# Side-chain changes in a nanobody against a DUF5953 family protein

The target is a DUF5953 family protein from Archangiaceae.

Target sequence: MTATSRSLSLVAYAPALTRDDGRPLTIVHGMERAFPGLHLGWMISEEGQRIPLQERDAFVSRERKDGGFPLLRNGDDRFRVTVTGWERPAGTSPGGQAQFEVHANLPLNVGGMAAADVLEAVGEGARAFWGHVDPGGRSTP

Starting nanobody, numbered sequentially along the chain: QVQLVESGGGLVQAGGSLRLSCAASGSINPKGRMGWYRQAPGKQRELVAAIDHLGYANYADSVKGRFTLSRDNAKNTVYLQMNSLKPEDTAVYYCNVRGDNIYWGQGTQVTVSS

Predicted starting complex, target first:
Amino acid sequence: MTATSRSLSLVAYAPALTRDDGRPLTIVHGMERAFPGLHLGWMISEEGQRIPLQERDAFVSRERKDGGFPLLRNGDDRFRVTVTGWERPAGTSPGGQAQFEVHANLPLNVGGMAAADVLEAVGEGARAFWGHVDPGGRSTP
Amino acid sequence: QVQLVESGGGLVQAGGSLRLSCAASGSINPKGRMGWYRQAPGKQRELVAAIDHLGYANYADSVKGRFTLSRDNAKNTVYLQMNSLKPEDTAVYYCNVRGDNIYWGQGTQVTVSS
Repeated sequence: MTATSRSLSLVAYAPALTRDDGRPLTIVHGMERAFPGLHLGWMISEEGQRIPLQERDAFVSRERKDGGFPLLRNGDDRFRVTVTGWERPAGTSPGGQAQFEVHANLPLNVGGMAAADVLEAVGEGARAFWGHVDPGGRSTP
Repeated sequence: QVQLVESGGGLVQAGGSLRLSCAASGSINPKGRMGWYRQAPGKQRELVAAIDHLGYANYADSVKGRFTLSRDNAKNTVYLQMNSLKPEDTAVYYCNVRGDNIYWGQGTQVTVSS
């Protein structure tokens, strides 16, 4: 278990979010559809606590701080999946326009086919024009 | 568990400079975003500057041209160079790391006197 606790990190780049953009919810639904049993029904609070969301879809549709959406996760600490997004401002992105960065993290032991399906759902939901996937894990100073 | 250790705050005259540092004690997602927020008394906490894993930084309009954020990935540390400080920059400055989790520092006070 500990030998397989590393993660895969996806960063995807897409057109900047608009006020009424449905893409955050599309990303969440796509991930859940691509991996049966996945439910991204919790957020990470400012204090780092997992907080259940009673009306998850409405919350995800409504919250747009810093041009993105909240850090969401599933309820399983052993099989932890997260997704979030934020604005990448104009002039700092490829092409010079503001962009939406989506960050998803999956356990490395999710299996190659399931991981590919989830990552594809993120890219399609975001309407990403490029991205990269790396072995995740944590950097230590 | 990750701790963010902030340093460099203090009292400075208007027009002066300070350099804030924030080092992550522990493992963080290397693709995460690091940055600084600030909160003045009676105001909501606001983003000051954030820098992504590629080294691209963005800034609040109120600090553009005066503040520079940089990142040392080998040390998991960010630095906020604050120049031409104004009394309205007076606030508690909080380090933030965001990726697959959210971490906050304890805050460091910056006070700019007239």

All structures and outcomes reported here are computed predictions, not measurements.

## I to D at position 102

The first mutant changes I to D at position 102 in the binder's CDR3, where isoleucine rests against target I44 and L71. In predicted binding, it falls far short of the starting design. No reliable pose emerges, but a charged group probably suits this hydrophobic patch poorly.

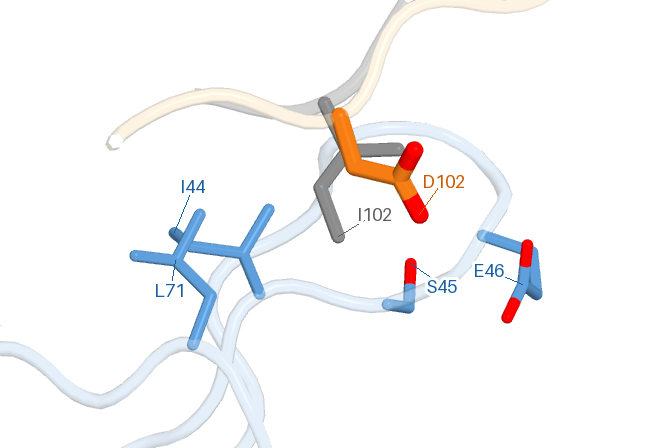
I to D at position 102, overlaid on the earlier pose, with the old side chain gray, the new one orange, and target I44, E46 and L71 blue. In every panel, a dashed line is a polar contact in that particular model; the description keeps to bonds found in a majority of the models.

## D to Y at position 52

Changing D to Y at position 52 in CDR2 replaces an aspartate that forms a salt bridge with target R88 but lies near the like-charged E101. The change appears to have essentially no effect on modelled binding. Y52 lies against target W86 and R88, and small contacts shift elsewhere. Added packing and reduced repulsion may offset the lost salt bridge.

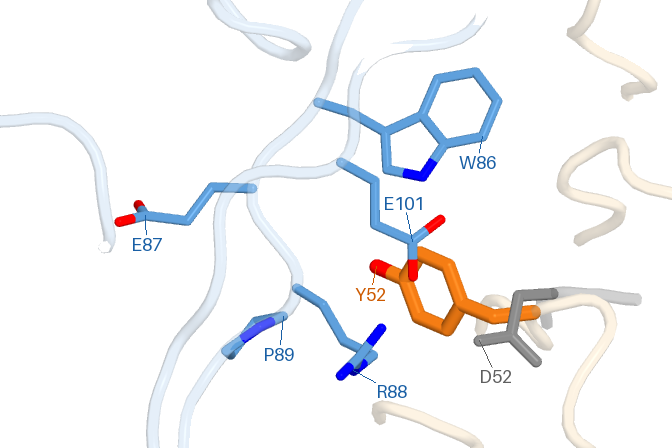
D to Y at position 52, with target W86, R88 and E101.

## L to W at position 54 and R to Y at position 98

This mutant combines L to W at position 54, which grazes target Y13 and R88, with R to Y at position 98, which hydrogen-bonds to target T84 and contacts W86. In the model, the pair leaves the nanobody much worse at binding. The pose is uncertain, and either bulky ring could be responsible.

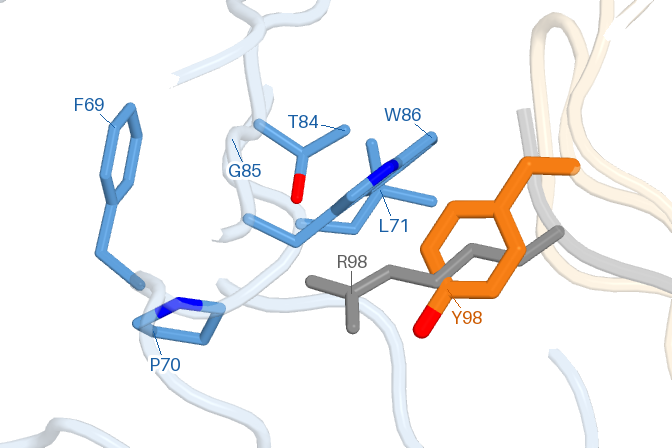
R to Y at position 98, with target L71, T84 and W86.

## D to L at position 100 and I to G at position 102

D to L at position 100 accompanies I to G at position 102. Binder D100 holds target R80 through a salt bridge and a backbone hydrogen bond and touches N105, while I102 covers target I44 and L71. Against the starting design, the mutant ranks far lower for predicted binding and cannot be placed reliably. Losing the charge pair, the hydrophobic contact or both may explain this.

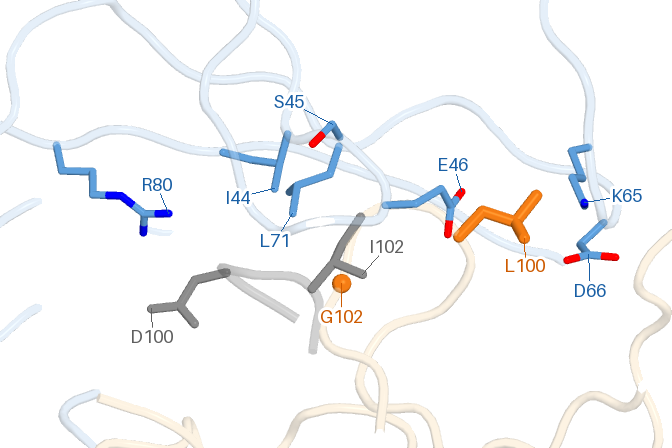
D to L at position 100 and I to G at position 102, overlaid on the earlier pose, with target I44, L71 and R80.

## R to Y at position 33 and Y to Q at position 56

R to Y at position 33 in CDR1 replaces a residue lying against target W86, and Y to Q at position 56 replaces one touching target R88 and T92. The mutant's computed binding greatly underperforms that of the starting design. With no dependable pose, the contacts offer no explanation.

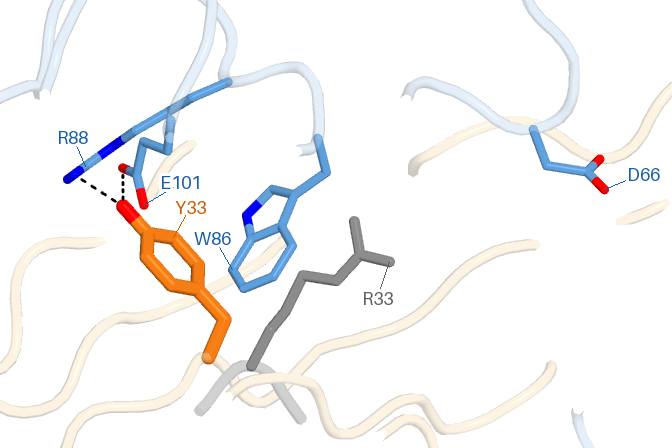
R to Y at position 33, with target D66, W86 and R88.

## N to D at position 29 and D to N at position 52

Here N to D at position 29 joins D to N at position 52. Binder N29 hydrogen-bonds to target S9 and N105, and D52 pairs with target R88. Together the changes appear to impair predicted binding severely, leaving the pose unresolved. Aspartate lacks asparagine's side-chain hydrogen-bond donor, which may matter at position 29, but neither change is isolated.

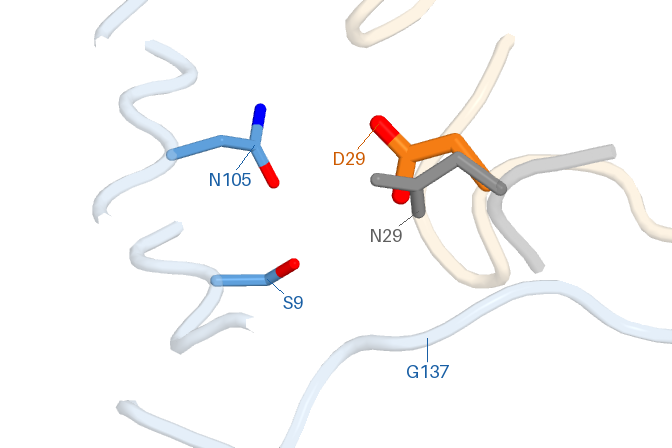
N to D at position 29, overlaid on the earlier pose, with target S9 and N105.

## D to L at position 52 and I to M at position 102

D to L at position 52 removes the charge facing target R88, while I to M at position 102 alters the residue on target I44 and L71. The modelled nanobody is far worse at binding and has no trustworthy pose. Since tyrosine is tolerated at position 52, the lost salt bridge alone seems an insufficient explanation.

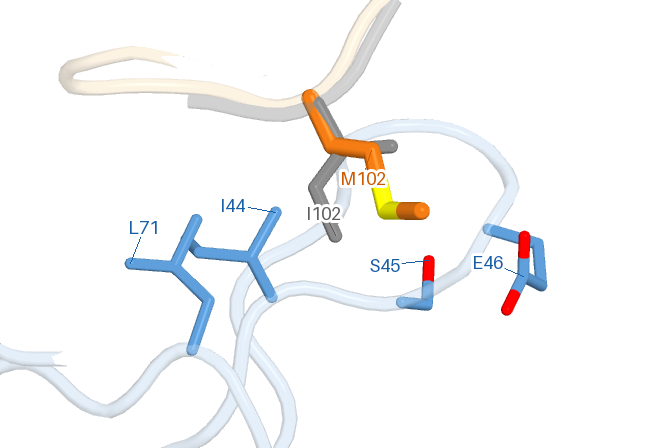
I to M at position 102, overlaid on the earlier pose, with target I44 and L71.

## R to Y at position 33 and H to N at position 53

This mutant pairs R to Y at position 33, beside target W86, with H to N at position 53, beside target V11. Compared with the starting design, it ranks much lower for predicted binding, and its placement is uncertain. Both mutants carrying Y33 fare badly, which casts suspicion on that change without isolating it.

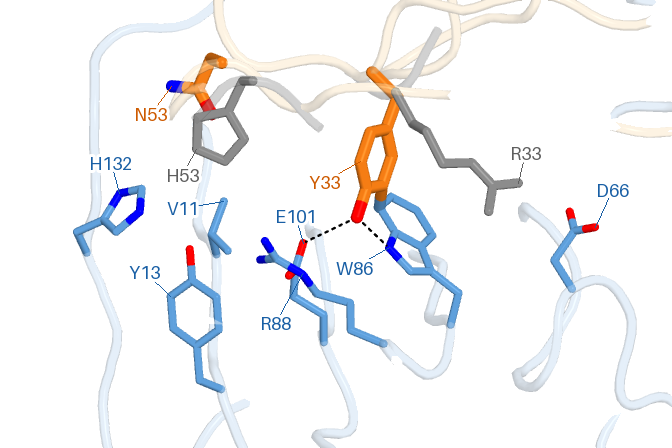
R to Y at position 33 and H to N at position 53, with target V11, D66 and W86.

## G to A at position 32 and N to D at position 101

G to A at position 32 comes with N to D at position 101. Binder G32 has no stable target contact, and N101 only brushes target I44, G48, L71 and R80. Predicted binding parallels that of the starting design. A32 still makes no lasting contact. D101 gains a salt bridge to target R80 as D100 loses its own, suggesting an even trade.

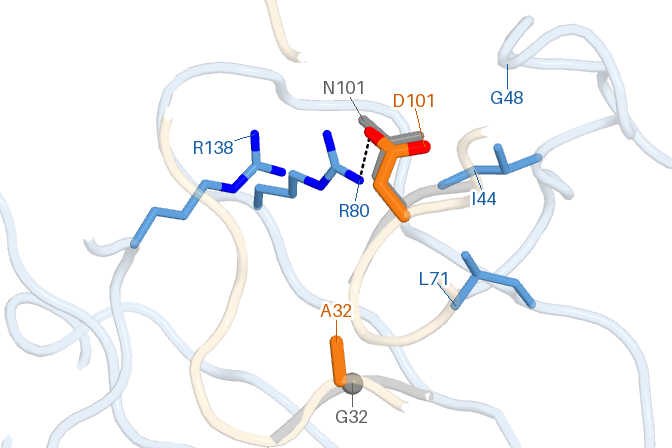
G to A at position 32 and N to D at position 101, with target I44, R80 and R138.

## H to F at position 53

H to F at position 53 replaces the histidine touching target V11. The change appears to make little difference to computed binding. F53 reaches target V11 and H132, but binder R98 now lies near the like-charged target K65, and binder P30 leaves target R138. These gains and losses may cancel.

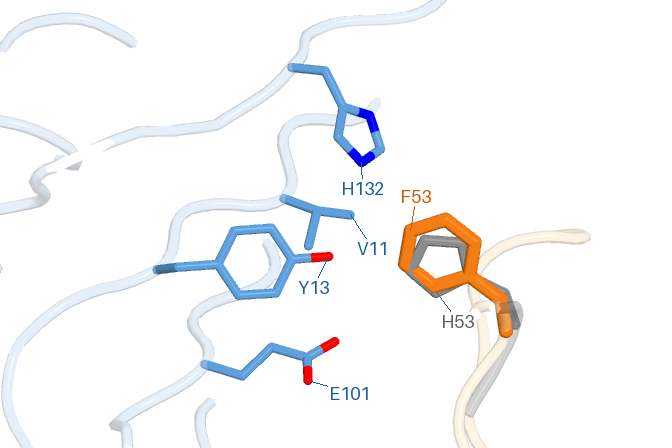
H to F at position 53, with target V11, Y13 and H132.

## N to D at position 101

N to D at position 101 is now tested alone, at the residue that skims target R80 and its surroundings. In the model, the nanobody is no better or worse at binding. D101 forms salt bridges with target R80 and R138, while binder P30 loses contact with R138. The new charge pairs may only just repay the cost of shedding water.

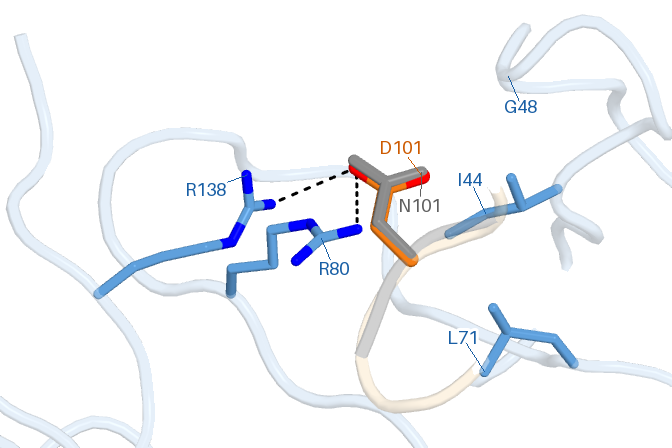
N to D at position 101, with target R80 and R138.

## K to L at position 31

K to L at position 31 is made in the still unchanged starting design, whose lysine contacts target V11 and H132 and forms a salt bridge with D134. Against that design, the mutant ranks higher for predicted binding and becomes the best design so far.

L31 still touches all three residues and adds target S9 and L10, although the salt bridge is gone and binder H53 loosens from target V11. A branched, nonpolar side chain probably fits this strand surface well enough to outweigh the charge pair.

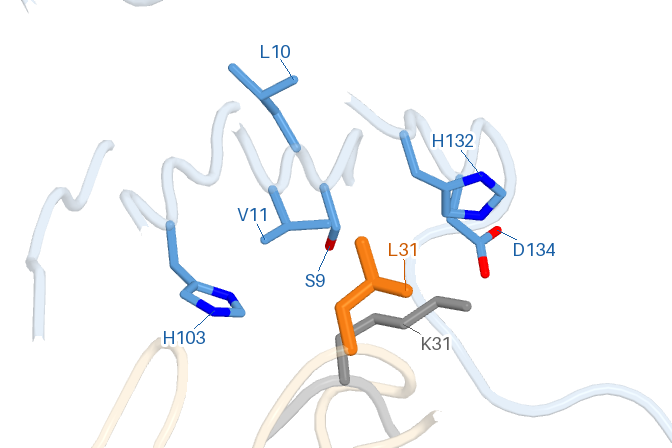
K to L at position 31, with target S9, L10, V11, H132 and D134.

## H to F at position 53 alongside L31

With L31 carried forward, H to F at position 53 replaces a histidine that now only grazes target V11 and Y13. The change appears to improve predicted binding and is kept.

F53 lies against target V11 and H132, this time without losses elsewhere. L31 touches the same two residues, so the pair may form a joint hydrophobic patch. A change that is neutral in one background can thus help in another.

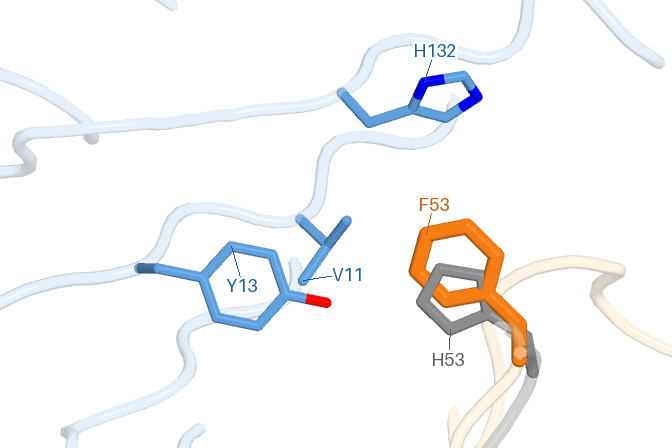
H to F at position 53, with target V11, Y13 and H132.

## N to L at position 101

N to L at position 101 puts a nonpolar side chain where asparagine lightly touches target I44, G48, L71 and R80. In the model, it leaves the nanobody far worse at binding than the best design so far, and it is dropped.

L101 contacts target I44 and R80, but binder D100 loses its backbone hydrogen bond to R80. Binder I102 and L31 also lose contact with target E46 and V11, respectively. Leucine may displace CDR3 in a way that polar asparagine and aspartate do not.

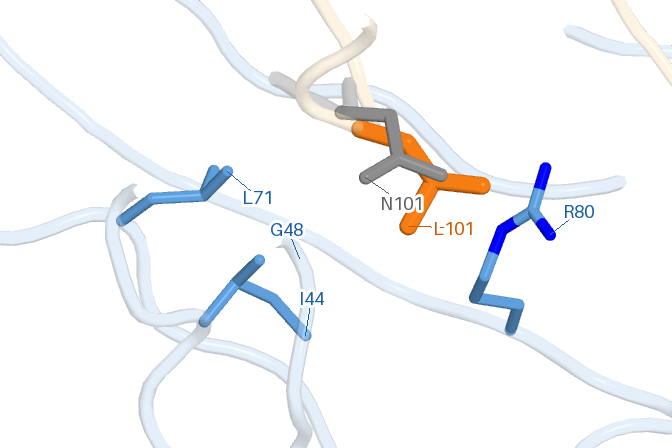
N to L at position 101, with target I44, L71 and R80.

## D to Y at position 52 and N to H at position 58

This mutant combines D to Y at position 52, the salt-bridge partner of target R88, with N to H at position 58, which touches target P89 and T92. Its predicted binding outperforms that of the best design so far, and both changes are kept.

Y52 spreads across target W86, R88 and P89, H58 retains the asparagine's contacts, and binder W104 gains a hydrogen bond to target E46. Broader aromatic packing is a plausible reason. Neither change can take sole credit, since Y52 alone is neutral in the starting design and H58 is not tested separately.

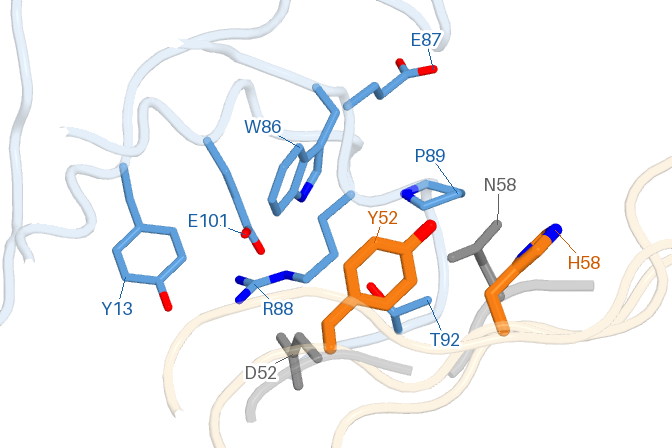
D to Y at position 52 and N to H at position 58, with target W86, R88, P89 and T92.

## R to L at position 33

R to L at position 33 replaces an arginine that rests on target W86 and now also forms a salt bridge with D66. The change appears to impair modelled binding sharply and is dropped.

L33 still touches W86, but the salt bridge disappears. Binder Y52 trades target P89 for E101, F53 leaves target V11, and W104 loses its hydrogen bond to target E46. Arginine may help hold the whole interface in register, which would also fit the poor results of both Y33 mutants.

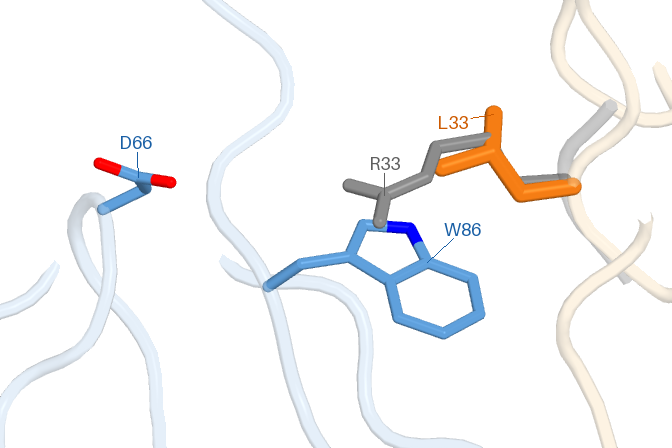
R to L at position 33, with target D66 and W86.

## The final design and the target's preferences

The best design overall carries K to L at position 31, D to Y at position 52, H to F at position 53 and N to H at position 58. Its predicted binding is far better than that of the starting design, and its interface is modelled with confidence.

Final sequence: QVQLVESGGGLVQAGGSLRLSCAASGSINPLGRMGWYRQAPGKQRELVAAIYFLGYAHYADSVKGRFTLSRDNAKNTVYLQMNSLKPEDTAVYYCNVRGDNIYWGQGTQVTVSS

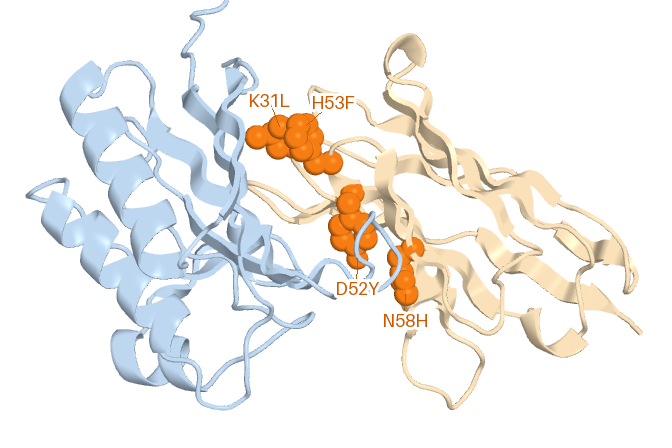
The final complex, with the target pale blue, the binder pale orange and the changed side chains as orange spheres.

The predictions favor hydrophobic side chains at binder positions 31 and 53, over target V11 and H132. They also favor rings at positions 52, 56 and 58, along the target stretch from W86 to S93, although the individual contributions are unresolved. Position 102 suits isoleucine against target I44 and L71, and position 33 suits arginine, which reaches both target D66 and W86.

The favored design retains several other polar contacts: binder N29 with target S9 and N105, binder D100 with target R80, and binder R98 and W104 with target E46. None of these positions is tested alone.

The predictions argue against aspartate at position 102 and leucine at position 33 or 101. Position 101 is best left small and polar, and extra salt bridges there bring no predicted gain.